Scientist: The target is an FHA domain-containing protein from Mycobacterium: MTRAPQPVLTVRTGPVQRTFSAGRDVIVGSDMAADLRIAHPLVGRAHLLLRFEQGNWIAIDNNSPNGIFVDGRRVPLVDIHDGLTVNLARPDGPRVAFEVGHHQGIVGLIPETDRIPAAEPPPPSPPGCR

The starting nanobody, numbered sequentially along its chain, is: QVQLVETGGGLVQAGGSLRLSCAASGNISSMLLLGWYRQAPGKQRELVAAILIVGSTFYADSVQGRFTISRDNAKNAVYLQMNSLTPEDTAVYFCNARAPTRGASPDEAYYWGQGTQVTVSS

A model of the two together, with the target as the first chain:
Amino acid sequence: MTRAPQPVLTVRTGPVQRTFSAGRDVIVGSDMAADLRIAHPLVGRAHLLLRFEQGNWIAIDNNSPNGIFVDGRRVPLVDIHDGLTVNLARPDGPRVAFEVGHHQGIVGLIPETDRIPAAEPPPPSPPGCR
Amino acid sequence: QVQLVETGGGLVQAGGSLRLSCAASGNISSMLLLGWYRQAPGKQRELVAAILIVGSTFYADSVQGRFTISRDNAKNAVYLQMNSLTPEDTAVYFCNARAPTRGASPDEAYYWGQGTQVTVSS
Repeated sequence: MTRAPQPVLTVRTGPVQRTFSAGRDVIVGSDMAADLRIAHPLVGRAHLLLRFEQGNWIAIDNNSPNGIFVDGRRVPLVDIHDGLTVNLARPDGPRVAFEVGHHQGIVGLIPETDRIPAAEPPPPSPPGCR
Repeated sequence: QVQLVETGGGLVQAGGSLRLSCAASGNISSMLLLGWYRQAPGKQRELVAAILIVGSTFYADSVQGRFTISRDNAKNAVYLQMNSLTPEDTAVYFCNARAPTRGASPDEAYYWGQGTQVTVSS
């Protein structure tokens, strides 16, 4: 009686690591109520929102005071791939790293899944965005 | 599949205002990001403004305080109000949407309009 693998996201910041299942939004921030707390003066209370959306995890800047950064560029949203790292608040600010996986529940291992290659949002291309 | 069509571009004098509109062929209320990019000749395309599904907005530093993004879900439209225009705002402006992902590839969830030219004369 095997259920389908459950998508999971492991989030690492410094020595802290937490694994979340798809089912609700995850908040990373400085507030005590955040799902993963980063106690840093430049990090917003609910700085980063993580959402599983139809096969993919997405990181969204949740109206933070200083933004989120990927490879030094401030972005409002980034599609999460296995191994993605973002910085909060500054290009060299607190680092948050992601590991994408699946969990088989009581009967299996969490398999590594095939992923879309590491992505910034694709460059805008008006004709034939392929 | 969503189609986006921009209107409202044109020629305007420096200090003037212009309102861009983007009509979507489908429901925009579920879009993770609705935004405007621009590209000037010889320059990289840049994100100018966006509305995120969480309700927050994003503005490039160069337009903060001068540009306002908004949307009208009933009309399936996104707008960019551009005030205090300078010649440096001259570019082709593109409407963009990041829809909910369908299937395995988030790259297929991005939709672009054809662009509308904005020219700001000094």

Colleague: All the structures and binding effects here come from computation, not measurement.

Scientist: The first mutant has S56K and Y59N in the nanobody's CDR2. S56 rests against target N63, and the backbone of Y59 hydrogen-bonds to target R74. How does it fare?

Colleague: It ranks far worse than the starting design, which remains the incumbent. No reliable binding pose emerges. Lysine may be too long for the spot beside N63, but either mutation could be responsible.

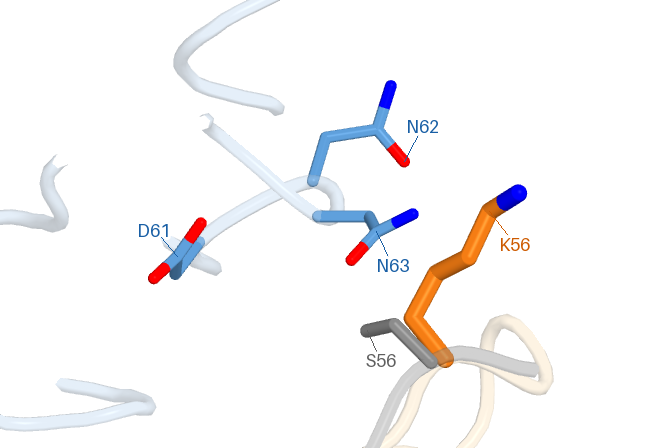
S56K near target D61, N62 and N63, with the old side chain gray, the new one orange and target residues blue. Only one of the repeated predictions is pictured each time, with dashes for its possible hydrogen bonds; the discussion ignores those that don't recur across predictions.

Scientist: What about I53R in CDR2 with A104H in CDR3? I53 grazes target R51 and I60, and A104 grazes target N56.

Colleague: The calculation strongly disfavors the pair and cannot place the nanobody with confidence. An arginine near the target's R51 might suffer charge repulsion, though the bulkier histidine could also interfere.

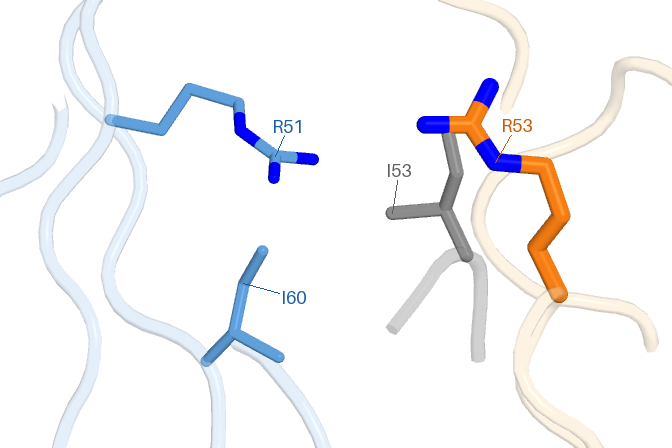
I53R beside target R51 and I60.

Scientist: Next come P100G and S105T in CDR3. P100 just brushes target E53, and S105 has no lasting contact.

Colleague: That mutant is inferior by the score. G100 brushes target Q54 and the pose shifts, bringing nanobody V54 onto target L49 but taking nanobody P106 off target N56. Replacing rigid proline with flexible glycine may loosen the loop.

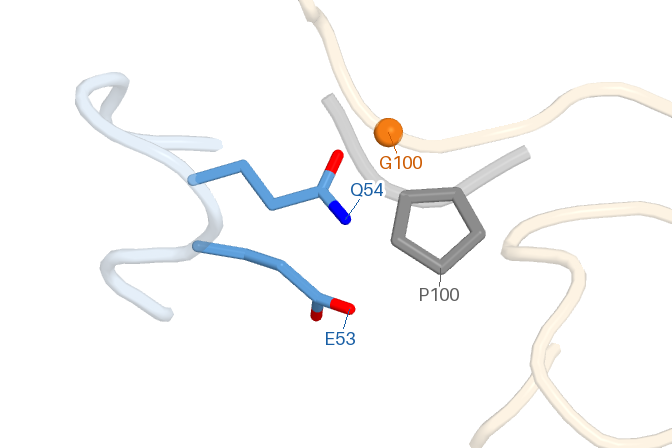
P100G with target E53 and Q54.

Scientist: And P100N with D107E? The proline has only that light touch on target E53, while D107, also in CDR3, makes no consistent contact.

Colleague: Binding is predicted to weaken. N100 hydrogen-bonds to the target's N56 and E53 backbone, and lies against Q54. But the pose moves, and nanobody P106 leaves target N56 and D79. The new bonds may not repay that lost packing.

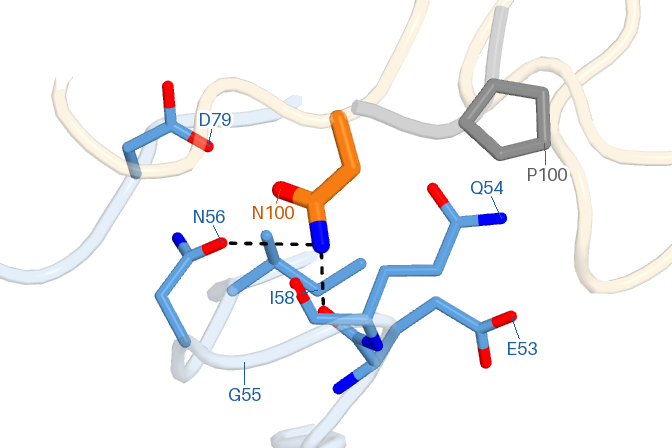
P100N among target E53, Q54, N56 and D79, with the old binder overlaid on the new pose.

Scientist: Suppose those CDR3 positions turn hydrophobic, with P100L beside target E53 and S105F replacing the uninvolved serine?

Colleague: It ranks worse than the incumbent. The pose is too uncertain for contacts to explain why.

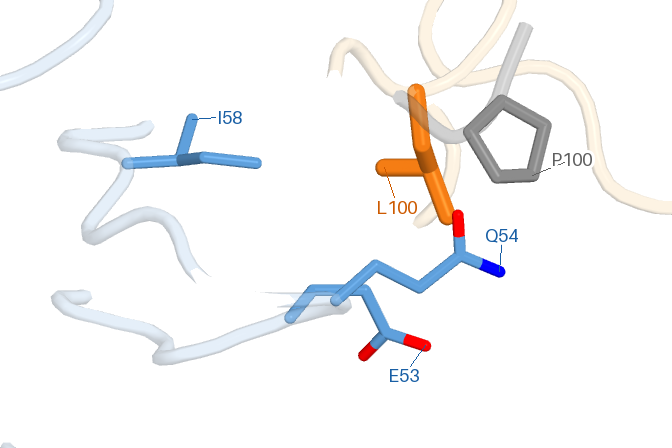
P100L near target E53, Q54 and I58.

Scientist: Back in CDR2, what do L52T and V54P do? L52 sits against target P76, and V54 against target I60.

Colleague: They are far inferior by the score, with no dependable pose. Two hydrophobic contacts change at once, and proline also constrains the backbone, so the effects cannot be separated.

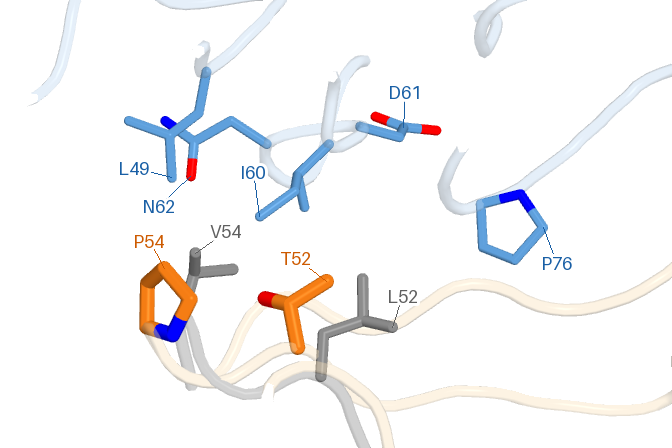
L52T and V54P near target L49, I60 and P76.

Scientist: How about P100K with S105G? That puts a positive charge where proline skims target E53, and trims a serine with no steady partner.

Colleague: The calculation disfavors it. K100 does lie against target E53 and form a salt bridge, but the pose shifts and nanobody P106 again loses target N56. The loop's shape may matter more than an added charge pair.

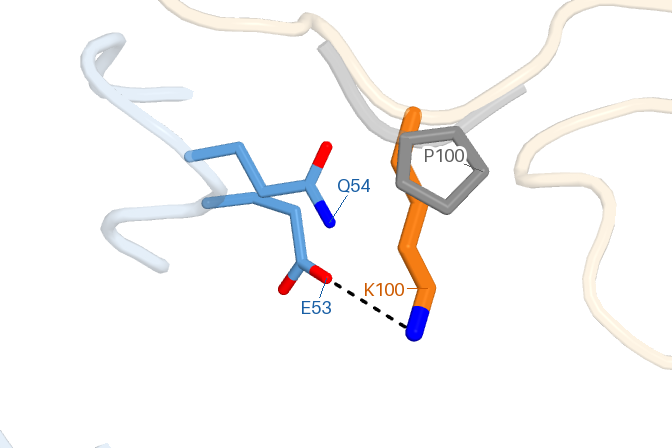
P100K with target E53 and Q54.

Scientist: Now V54P is paired with F58L in CDR2. V54 contacts target I60, and the F58 ring lies across target R74 and P76.

Colleague: This one ranks worse. In a shifted pose, P54 only grazes target N62, while L58 meets target D61 and P76 but not R74. Nanobody A50 gains contact with P76. Losing the packing on I60 and R74 plausibly outweighs those gains.

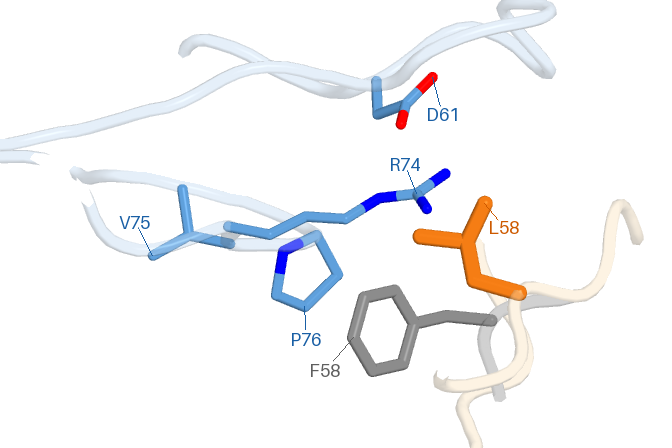
F58L among target D61, R74, V75 and P76.

Scientist: What of Y59I in CDR2 and T101K in CDR3? Y59 holds target R74 through its backbone, and T101 hydrogen-bonds to target E53.

Colleague: They are predicted to strengthen binding, and both carry forward in the new incumbent. I59 keeps the backbone bond, which needs no particular side chain, and K101 forms a salt bridge with target D79. As the pose shifts, nanobody V54 reaches target L49, S56 hydrogen-bonds to the target's D61 backbone, and P100 settles on target E53. Nanobody P106 leaves target N56 and D79, so those contacts seem dispensable after all. The new charge pair may help, but neither mutation is tested alone.

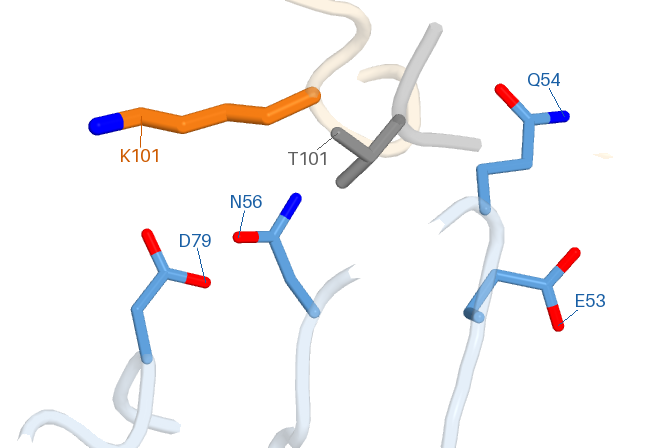
T101K with target E53, Q54, N56 and D79.

Scientist: From that incumbent, what happens with I53T and T57N? In CDR2, I53 lightly touches target R51 and I60, and T57 lightly touches target N63.

Colleague: The mutant ranks far worse and has no trustworthy pose. Such faint contacts hardly explain that. Both mutants altering I53 fare badly, so it may support the loop, although each carries another mutation.

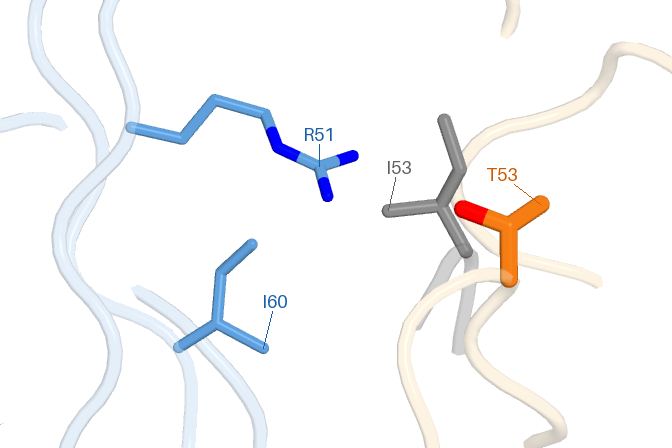
I53T near target R51 and I60, with the mutant overlaid on the earlier design's pose.

Scientist: Take R98I and R102S in CDR3. R98 has a salt bridge with target D79, and R102 skims target Q54.

Colleague: Binding is predicted to weaken greatly. The nanobody adopts a different pose, with I98 against target V75 and S102 grazing target R73. Isoleucine cannot pair with D79, so an anchor is probably lost, and the two mutations together remove two positive charges facing an acidic area.

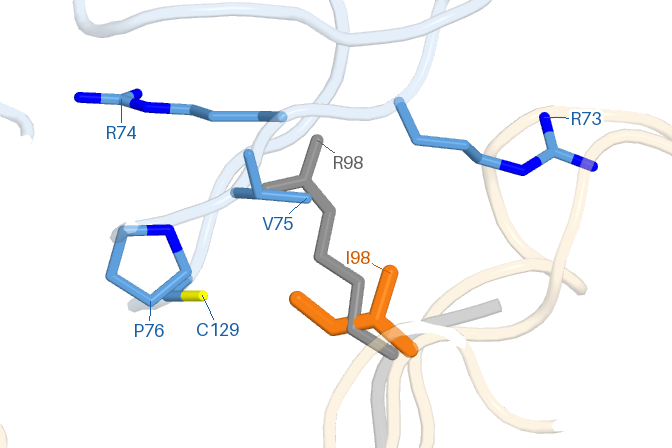
R98I near target R73, R74, V75 and P76, with the old binder overlaid on the new pose.

Scientist: What if CDR2 gains positive charges, through V54K and S56R? V54 lies on target L49 and I60, while S56 touches target N63 and bonds to the target's D61 backbone.

Colleague: That is heavily disfavored by the calculation, and no convincing pose appears. Lysine likely suits the hydrophobic patch poorly. Both mutants with a long, basic residue at 56 rank far worse, hinting at limited room there.

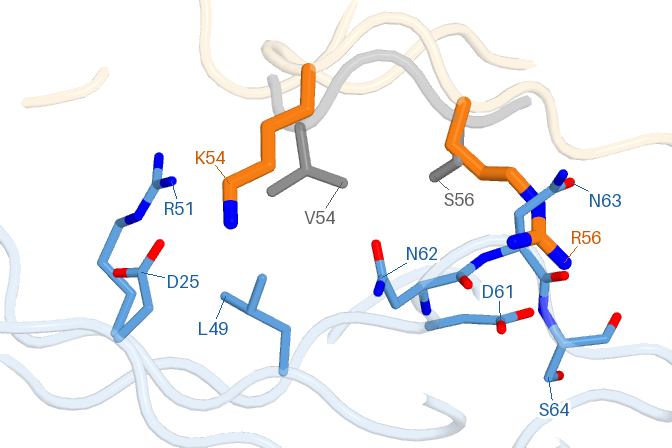
V54K and S56R near target L49, R51, D61 and N63, with the mutant overlaid on the earlier design's pose.

Scientist: And P100H together with R102S? P100 now rests on target E53 and Q54, and R102 is at the edge of Q54.

Colleague: It is inferior to the incumbent by the score. H100 keeps both contacts and adds a hydrogen bond to E53, and S102 still skims Q54, so contacts don't account for the drop. Every mutant replacing P100 ranks worse, suggesting that its rigidity helps, though it never changes alone.

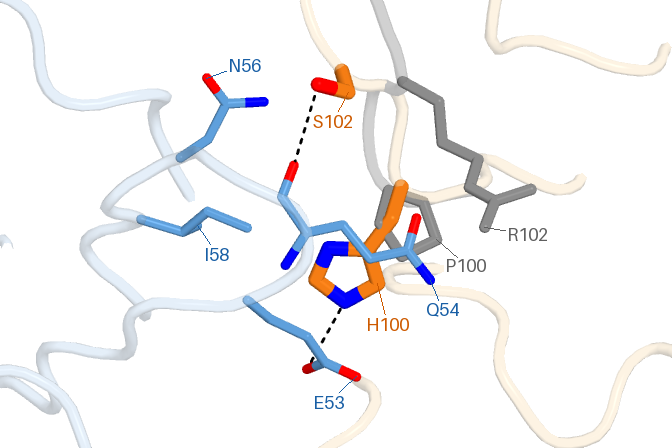
P100H and R102S near target E53, Q54, N56 and I58.

Scientist: Here L52T comes with E108D. L52 leans on target P76, and E108 in CDR3 has no regular partner.

Colleague: The calculation favors this mutant, which becomes the incumbent. T52 packs against target I60, and the backbone of nanobody T57 gains a hydrogen bond to target N63. D108 makes no steady contact. The smaller threonine may let CDR2 seat more closely. Its earlier poor showing may therefore owe more to V54P, although the rest of the nanobody also differs.

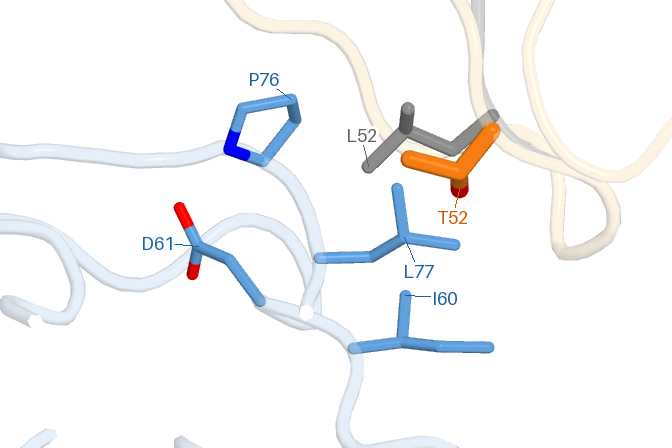
L52T among target I60, D61, P76 and L77.

Scientist: What about S30G in CDR1 and Y110N in CDR3? Y110 hydrogen-bonds to target D79 in the starting design, but neither residue has a steady contact in the incumbent.

Colleague: The pair ranks better, and both mutations are kept. Neither new residue engages the target consistently, so the contacts offer no explanation.

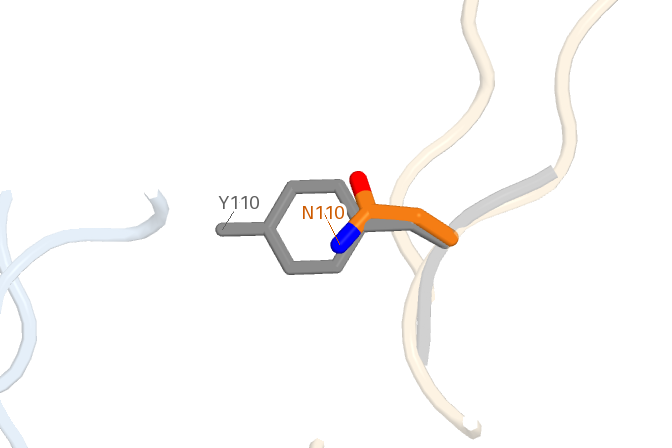
Y110N, with the old binder overlaid on the new pose and no target residue close enough to draw.

Scientist: Then T52G and I53L in CDR2? In the incumbent, T52 nestles against target I60 and P76, and I53 brushes target R51, E53 and I60.

Colleague: They are far inferior by the score. The pose is different: G52 merely grazes target N63, while L53 packs against it and bonds to it through the backbone. Glycine has no side chain to fill the space by I60 and P76, which may unseat the loop, and replacing I53 could contribute too.

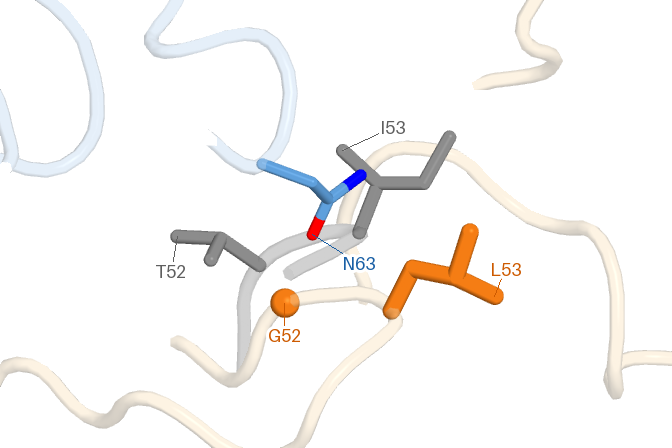
T52G and I53L near target N63, with the old binder overlaid on the new pose.

Scientist: Which design comes out best overall?

Colleague: The one with S30G, L52T, Y59I, T101K, E108D and Y110N. It ranks far better than the start, and its interface is predicted with confidence: QVQLVETGGGLVQAGGSLRLSCAASGNISGMLLLGWYRQAPGKQRELVAAITIVGSTFIADSVQGRFTISRDNAKNAVYLQMNSLTPEDTAVYFCNARAPKRGASPDDANYWGQGTQVTVSS

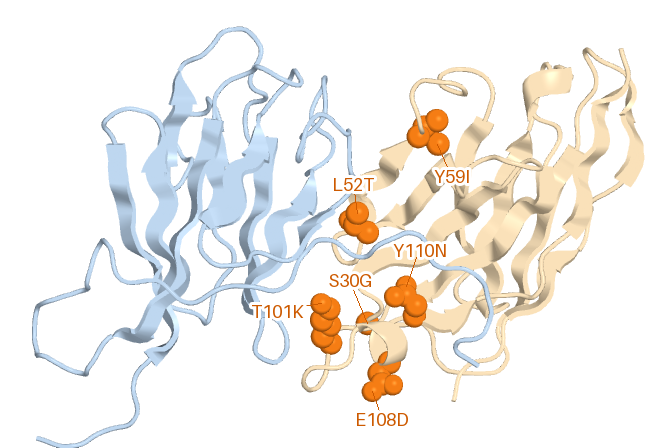
The whole final complex, with the target pale blue, the binder pale orange and side chains that differ from the start as orange spheres.

Scientist: So what does this target want from a binder?

Colleague: The predictions favor covering its hydrophobic surface with nonpolar or compact side chains. Nanobody L32 meets target I58, L33 meets P76 and L77, framework L47 meets P76, T52 meets I60 and P76, and V54 meets L49 and I60. The aromatic F58 spans target R74, V75 and P76.

Around that surface, they favor matched charges: nanobody R98 and K101 pair with target D79, and the nanobody's framework D61 pairs with target R74. A small, polar S56 bonds to the target's D61 backbone, while the backbones of nanobody T57 and I59 hold target N63 and R74.

They also favor keeping nanobody I53 and P100, probably for loop shape. The changes to avoid are long, basic residues at nanobody positions 53, 54 and 56, proline at 54, glycine at 52, and loss of the charge at 98. These are inferences from paired mutations, and an extra hydrogen bond or salt bridge does not guarantee stronger predicted binding.